The binder covers a surface made of the target's N-terminal loop, the acidic helix that follows it, and a loop and short helices from further along the chain. The target is a DUF4259 domain-containing protein from an unclassified Nocardiopsis, possibly a single domain of it, and the binder is a nanobody. All structures and binding outcomes here are computed, not measured.

Target: MGTWGAGVFENDTAEDLLEALAPMDSGGRERLLVSVLAPAGSVDPAEALAGVALVAVGISGNPVFSGAEDHPGMENWFRRDSLVGICGIALRVLQVMENESHQYWNGWIDEDDKAEALVDVARMKSMLSGG

Starting nanobody: EVQLVESGGGLVEAGGSLRLSCVASGLTFSSYNMAWFRQVPGQEREFVSHISHKGRNKYYADSVKGRFTISRDNAKNAMYLQMNELKPDDTAVYYCAASSLSNPPRVDPENYDFWGQGTQVTVSS

Here is the predicted structure of the unmutated complex.
Amino acid sequence: MGTWGAGVFENDTAEDLLEALAPMDSGGRERLLVSVLAPAGSVDPAEALAGVALVAVGISGNPVFSGAEDHPGMENWFRRDSLVGICGIALRVLQVMENESHQYWNGWIDEDDKAEALVDVARMKSMLSGG
Amino acid sequence: EVQLVESGGGLVEAGGSLRLSCVASGLTFSSYNMAWFRQVPGQEREFVSHISHKGRNKYYADSVKGRFTISRDNAKNAMYLQMNELKPDDTAVYYCAASSLSNPPRVDPENYDFWGQGTQVTVSS
Repeated sequence: MGTWGAGVFENDTAEDLLEALAPMDSGGRERLLVSVLAPAGSVDPAEALAGVALVAVGISGNPVFSGAEDHPGMENWFRRDSLVGICGIALRVLQVMENESHQYWNGWIDEDDKAEALVDVARMKSMLSGG
Repeated sequence: EVQLVESGGGLVEAGGSLRLSCVASGLTFSSYNMAWFRQVPGQEREFVSHISHKGRNKYYADSVKGRFTISRDNAKNAMYLQMNELKPDDTAVYYCAASSLSNPPRVDPENYDFWGQGTQVTVSS
């Protein structure tokens, strides 16, 4: 059982991304977010999911994920026209990641943590799909 | 060159305690997630415990929950495993492992980039 939580922002990798983004200007934030969502095989899945969550937060205006409260205003970190332009990329990352046969879901130690993580994936999908 | 060096193993009576250490060099330790694995001859390496690179996420195999505690000290480039209430079934070679891959932890050894040479723990009945 993890000692933090298993939500999309509840890990050191996601927090490193949030801490890097917070002091950047909008151009820097956009470049980093795009790189995190790139389809290269070397991109860390936890970092990619955090990037998708940021798109979802920015599109919906709703920073619903646990841990977002440590970075107030994250729903405004990106310009909306920039987010619309990358929403398709974020959805493709989710399509890959929501498949439970993806390596990311193999070998989870705690099934309750895995279930919590999958709830956040479903939430992101709904937020990006207009639902 | 990356090196992970385990220490603190030994012979202990059932019910006793040991504290393992893993000291790292040749890497930026605070950027790596760390794990303990163990291996009995003729068996595959078995996941024991994992700690995220800042230490906020800690994970344990069901067989050691409540008895083992993982910790790290990034200023000393070190990771620790406090093992209490030891059982003969805990007898194994214990390995320190490092991964730059994210949380959540992985039970599969193939997801770890660097390994120590191991330290023997023997629990007598």

Numbering is sequential along each chain and follows no antibody scheme. Mutations are always in the binder, and each trial is compared with the parent, the best design so far.

## Trial 1: P104G

P104G replaces a rigid CDR3 proline with glycine. The starting design has no reliable pose, so Pro104 has no known contacts. Predicted affinity is lower, and the start remains the parent. The variant cannot be placed either, so contacts offer no explanation.

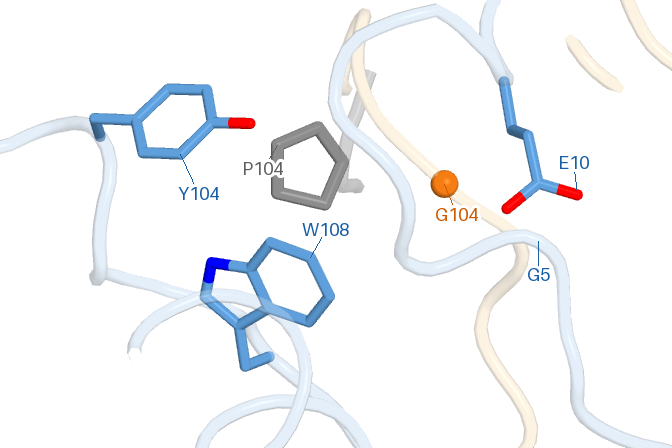
P104G with target Tyr104 and Trp108, showing the old side chain in gray, the new in orange and target residues in blue. Throughout, dashed lines are the polar contacts of just the one model drawn; the text follows the consensus of the predictions, so the two can differ.

## Trial 2: R106S, V107K, D108I

Three neighboring CDR3 residues change, none with assignable contacts. The result is a large predicted gain, and this design becomes the parent. A pose emerges: binder Lys107 makes a backbone-to-backbone hydrogen bond with target Gly107 and lies against Ile109. Binder Ile108 rests on target Asn106 and Gly107, while Ser106 grazes the same loop. The new stretch probably fits this loop better, though no single mutation can take the credit.

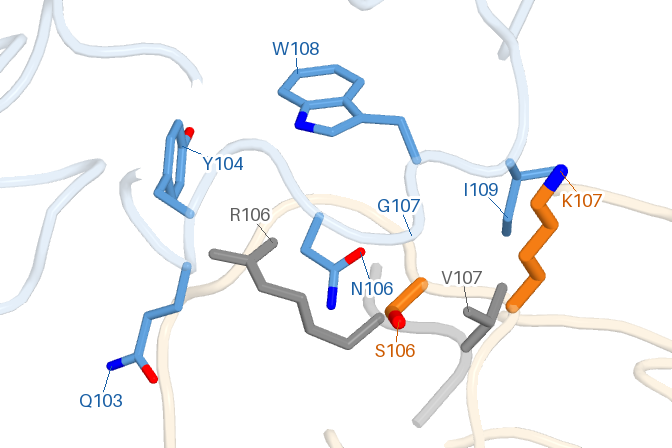
R106S and V107K with target Asn106, Gly107, Trp108 and Ile109.

## Trial 3: N57R, Y59S, P105R

In CDR2, Asn57 lies against target Trp4, and Tyr59 covers target Met1, Gly2 and Ile109. CDR3's Pro105 also meets Ile109, pairing with its backbone. Computed binding goes down sharply, and the pose becomes uncertain. Losing the aromatic ring or the proline's rigidity could be responsible.

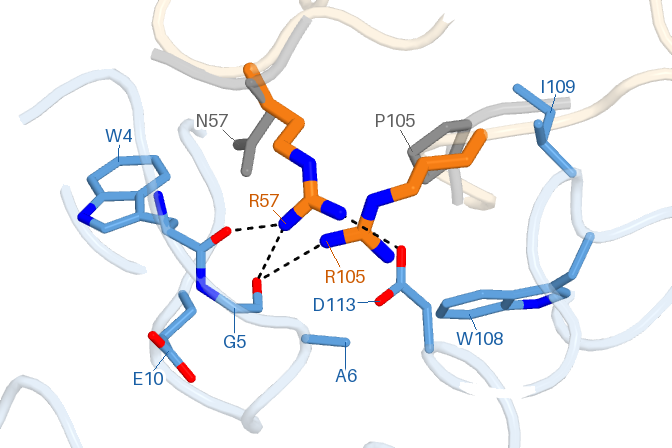
N57R and P105R with target Trp4, Trp108 and Ile109.

## Trial 4: N57S, P104V

Binder Asn57 contacts target Trp4, and Pro104 sits against target Tyr104 and Trp108. The pair of mutations is expected to hurt. Valine keeps both aromatic partners, but serine only brushes target Thr3 and Trp4. Thinner packing there may outweigh new contacts elsewhere, including a hydrogen bond from binder Tyr59 to target Asp113.

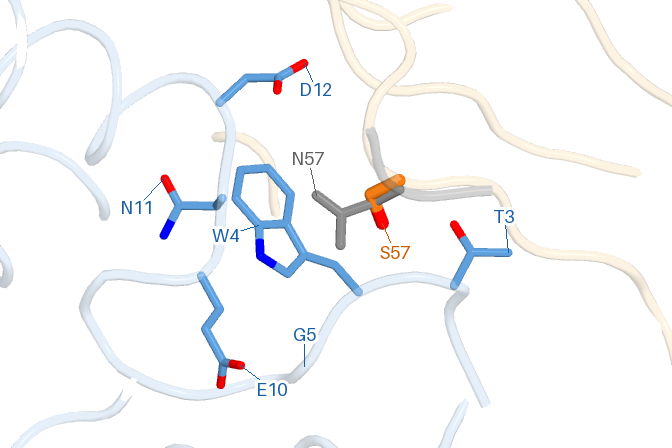
N57S with target Thr3 and Trp4.

## Trial 5: K58A, Y59F, S106T

Binder Lys58 bonds to target Thr3 through its backbone, Tyr59 covers target Met1, Gly2 and Ile109, and Ser106 lightly touches the target's Gly107 loop. This is expected to be a much weaker binder, with no dependable pose. Even conservative changes, removing a hydroxyl or adding a methyl, may matter, but their effects cannot be separated from that of K58A.

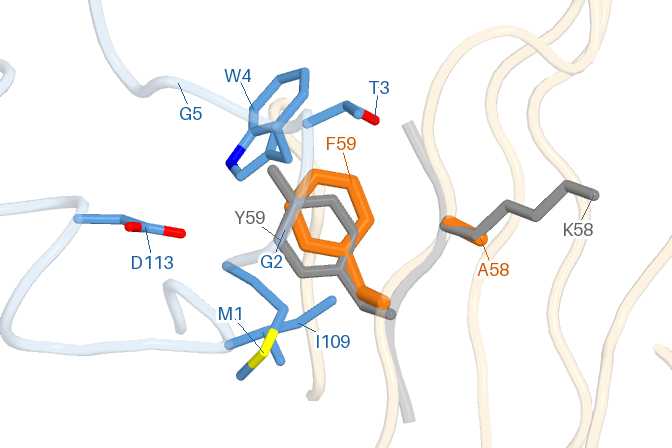
Y59F and K58A with target Met1, Gly2, Thr3 and Ile109.

## Trial 6: H53N, K58Q, P104M

Binder His53 rests on target Asp12 and Thr13 and hydrogen-bonds to Asp16. Lys58 holds target Thr3 by its backbone, and Pro104 meets target Tyr104 and Trp108. A large predicted loss follows. Both hydrogen bonds disappear, and methionine keeps only Tyr104, so weakening at all three sites is a plausible cause.

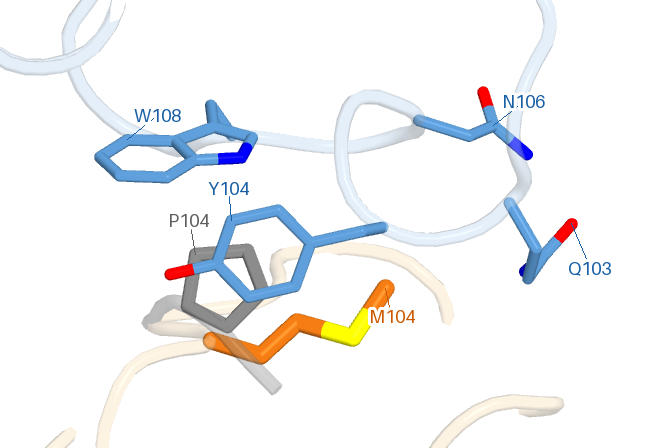
P104M with target Tyr104 and Trp108.

## Trial 7: N57R, S102G

Binder Asn57 lies on target Trp4, while Ser102 hydrogen-bonds to target Thr13 and Asp44. Predicted affinity is essentially unchanged, and the parent stays. Arginine still reaches Trp4, but glycine loses serine's bonds, and several CDR2 backbone bonds go too. The contacts do not explain this tolerance, which does suggest that N57R was not the main problem in trial 3.

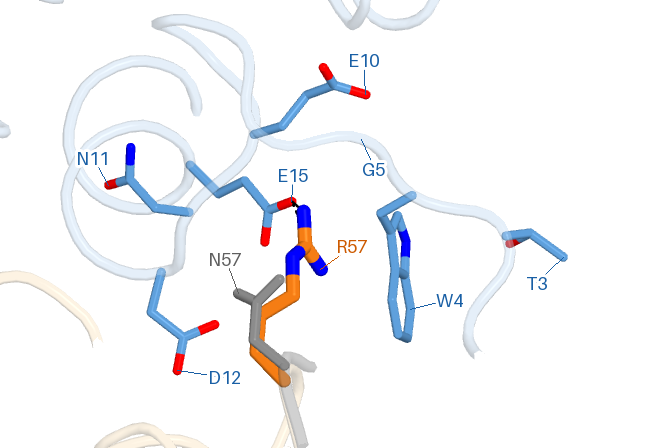
N57R with target Thr3, Trp4 and Asp12.

## Trial 8: S106Y

Binder Ser106 makes only glancing contact with target Asn106, Gly107 and Ile109. With tyrosine, computed binding drops steeply and no convincing pose remains. The ring is probably too large here: light contact need not mean spare room.

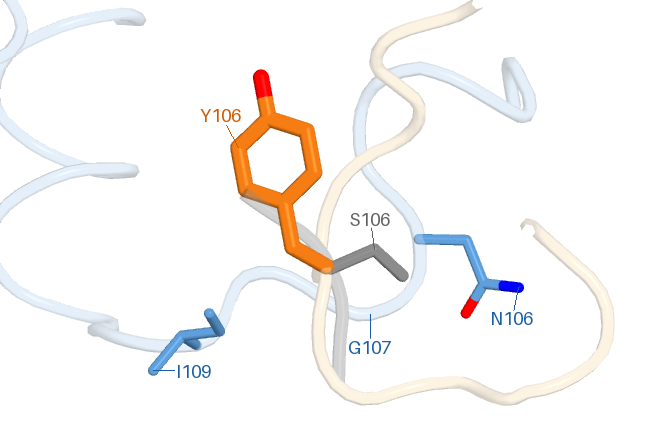
S106Y laid onto the parent's pose, with target Asn106, Gly107 and Ile109.

## Trial 9: K54F, Y59V

Binder Lys54 forms a salt bridge with target Asp16 and a backbone bond to Asp12. Tyr59 covers target Met1, Gly2 and Ile109. Predicted affinity is far lower, and the binder cannot be placed reliably. Phenylalanine offers no charge to the acidic helix, and valine has less reach than tyrosine, so either could contribute.

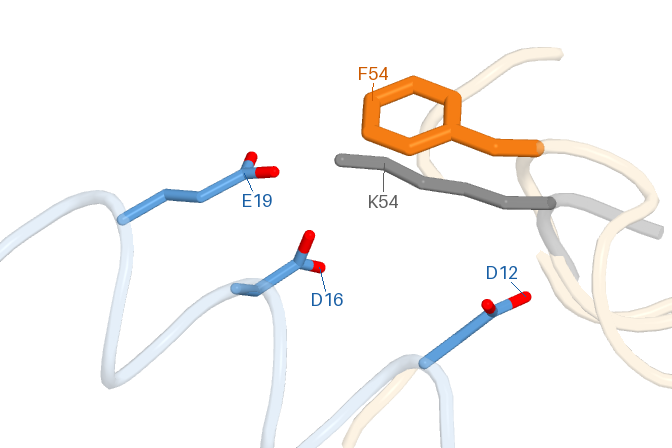
K54F with target Asp12, Asp16 and Glu19.

## Trial 10: K54R

This mutation keeps the positive charge with which binder Lys54 pairs with target Asp16. It brings a large predicted gain and is carried forward. Arg54 retains the backbone bond to target Asp12 and forms salt bridges with Glu15, Asp16 and Glu19. Its long side chain and broad guanidinium group probably suit a cluster of carboxylates better than lysine's single amine. Nearby, binder Arg56 gains a salt bridge to Glu15, and Asn57 bonds to the backbone of target Thr3 and Trp4.

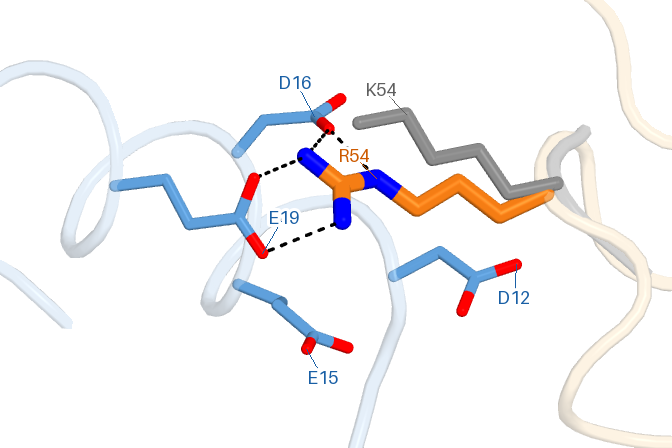
K54R with target Asp12, Glu15, Asp16 and Glu19.

## Trial 11: S52Y, L101A, S106R

Binder Ser52 hydrogen-bonds to target Asp12, and Leu101 skims target Thr13, Asp44 and Pro45. In this parent, Ser106 bonds to the backbone of target Gly107. The mutations are expected to hurt greatly, and the pose is lost. Replacing two small, bonded serines with bulky residues may crowd both sites.

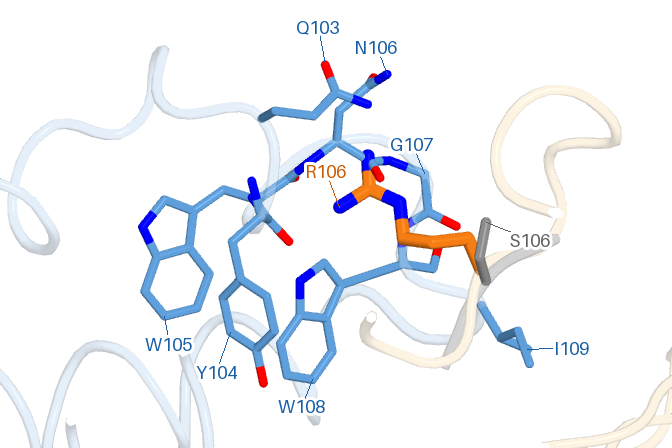
S106R laid onto the parent's pose, with target Asn106, Gly107 and Ile109.

## Trial 12: S102M, S106N

Binder Ser102 now just brushes target Val43, Pro45 and Tyr104, while Ser106 holds the backbone of target Gly107. Computed binding falls a long way. Methionine finds no lasting partner, and asparagine bonds to the backbone of target Asn106 instead. Binder Asn57 and Tyr59 lose their hydrogen bonds while Asn103 gains some, suggesting an unfavorable shift of the interface.

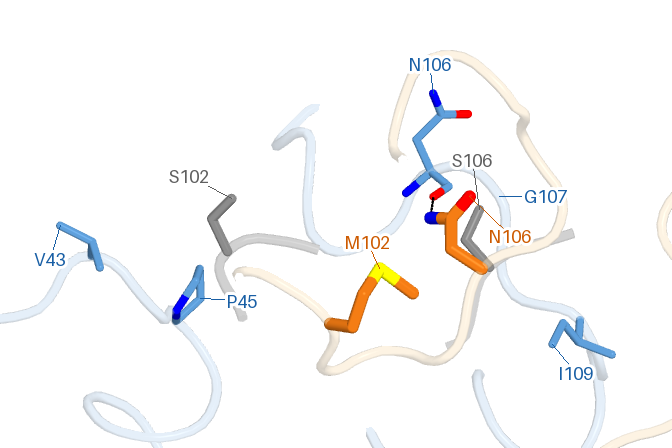
S106N and S102M with target Val43, Pro45, Asn106 and Gly107.

## Trial 13: Y59D

Binder Tyr59 spans target Met1, Gly2 and Ile109 and hydrogen-bonds to Asp113. Aspartate gives a large predicted loss and no trustworthy pose. It removes the ring and likely puts negative charge near target Asp110 and Asp113. Every variant lacking this tyrosine has fared poorly, but only this one isolates the position.

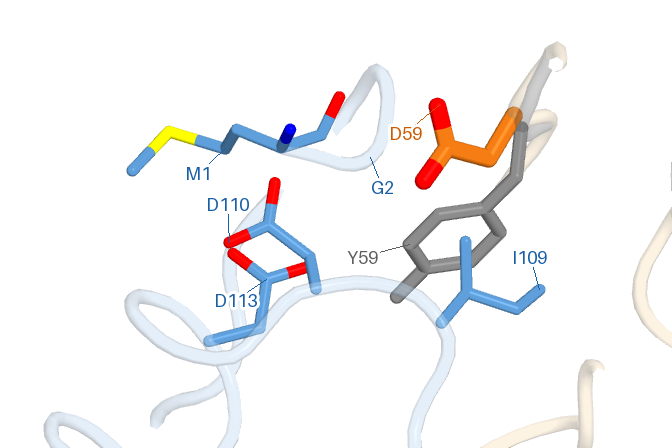
Y59D laid onto the parent's pose, with target Met1, Gly2, Ile109, Asp110 and Asp113.

## Trial 14: R56L, L101I

Binder Arg56 lies on target Trp4, pairs with Glu15 and bonds to Thr3 through its backbone. Leu101 has only marginal contacts. The variant is expected to be a far weaker binder, and its pose is unresolved. Losing arginine's charge and reach seems the likelier cause, although L101I could alter the shape of CDR3.

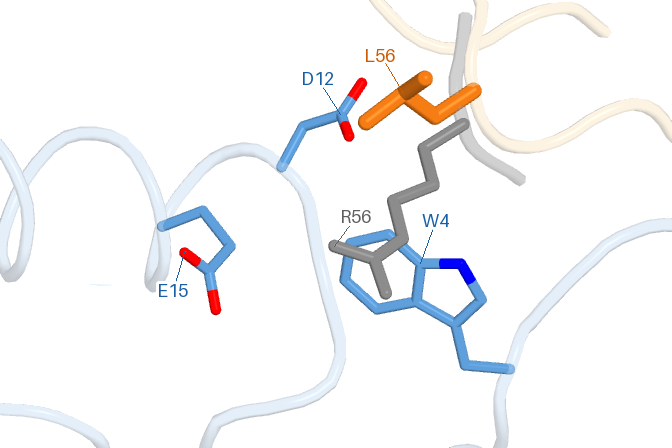
R56L with target Trp4, Asp12 and Glu15.

## Trial 15: H50F, P104G

Binder His50 contacts target Ile109, and Pro104 rests on target Tyr104 and Trp108. Predicted affinity is higher, and both mutations enter the parent. Phe50 gives Ile109 a more hydrophobic neighbor. Gly104 trades packing for a backbone-to-backbone bond with target Tyr104, using an amide hydrogen that proline lacks or the extra flexibility of glycine, one may infer. P104G alone was a predicted loss in trial 1, so either its effect depends on context or H50F supplies the gain.

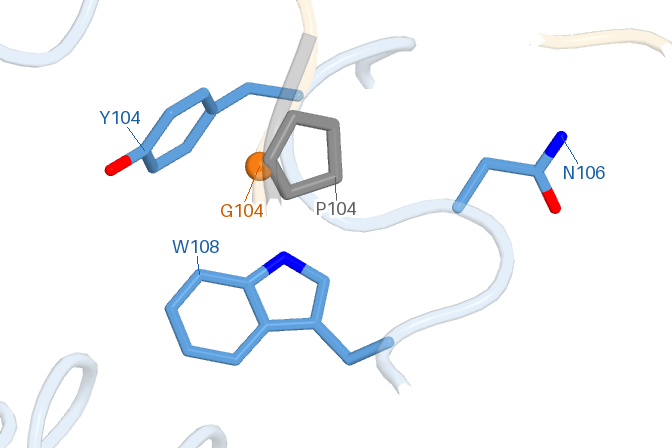
P104G with target Tyr104, Asn106 and Trp108.

## Trial 16: S106G

This mutation removes the side chain of binder Ser106, which bonds to the backbone of target Gly107. Computed binding goes down heavily, leaving no credible pose. Glycine has no hydroxyl and may loosen the loop. Since larger replacements also fared poorly, the site appears to need both serine's size and its hydrogen bond.

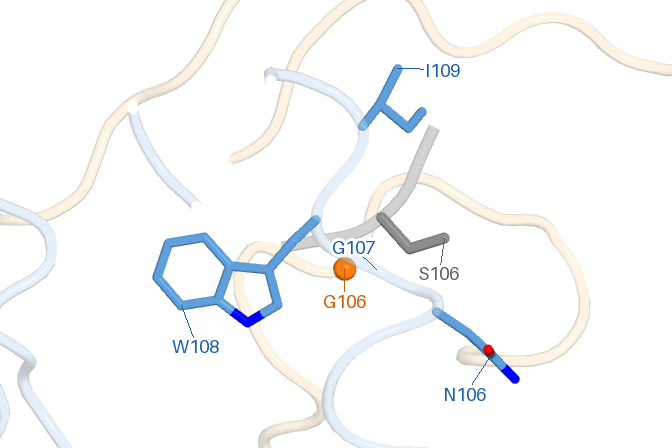
S106G with target Asn106, Gly107 and Ile109.

## Trial 17: R54I, R56M

In this parent, binder Arg54 forms salt bridges with target Asp16 and Glu19, and Arg56 lies against target Trp4. The outcome is a predicted loss, so the parent stays. Both positions keep their backbone bonds and methionine still covers Trp4, but the salt bridges vanish, as does the bond from binder His53 to Asp16. Hydrophobic packing apparently cannot replace the charge pairing.

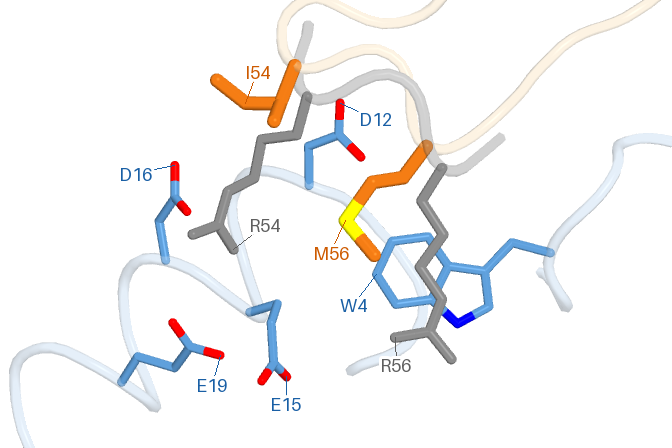
R54I and R56M with target Trp4, Asp12, Asp16 and Glu19.

## What the target wants

The best design comes from trial 15 and carries H50F, K54R, P104G, R106S, V107K and D108I. Its modelled interface is confident, and its predicted affinity is far higher than the start's.

Final nanobody: EVQLVESGGGLVEAGGSLRLSCVASGLTFSSYNMAWFRQVPGQEREFVSFISHRGRNKYYADSVKGRFTISRDNAKNAMYLQMNELKPDDTAVYYCAASSLSNGPSKIPENYDFWGQGTQVTVSS

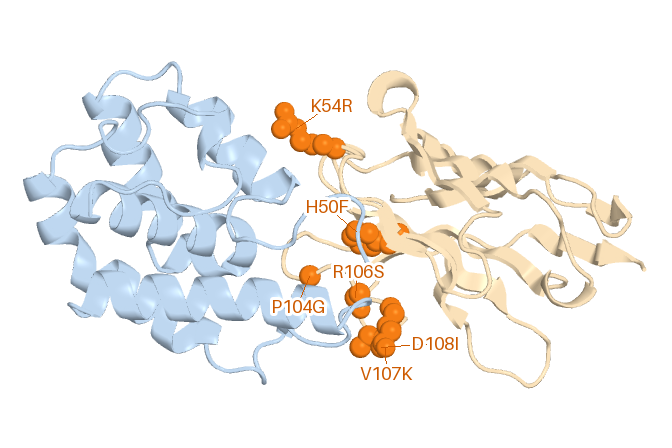
The final complex, with the target pale blue, the binder pale orange and side chains that differ from the start as orange spheres.

Against the acidic helix, the predictions favor arginine at binder position 54, reaching target Asp16 and Glu19, with Ser52 and His53 supplying hydrogen bonds to Asp12 and Asp16. Binder residues 56 to 58 hold target Thr3, largely through backbone bonds, and long or polar side chains at 56 and 57 cover Trp4.

Around target Ile109, the favored design places aromatic residues: Phe47, Phe50 and Tyr59, the last also bonding to Asp113. In CDR3, binder Gly104, Pro105 and Lys107 pair with the backbone of target Tyr104, Ile109 and Gly107, respectively, while position 106 favors the small hydroxyl side chain of serine.

The predictions argue against stripping positive charge from binder positions 54 and 56, placing an acid at 59, and either enlarging or removing the side chain at 106.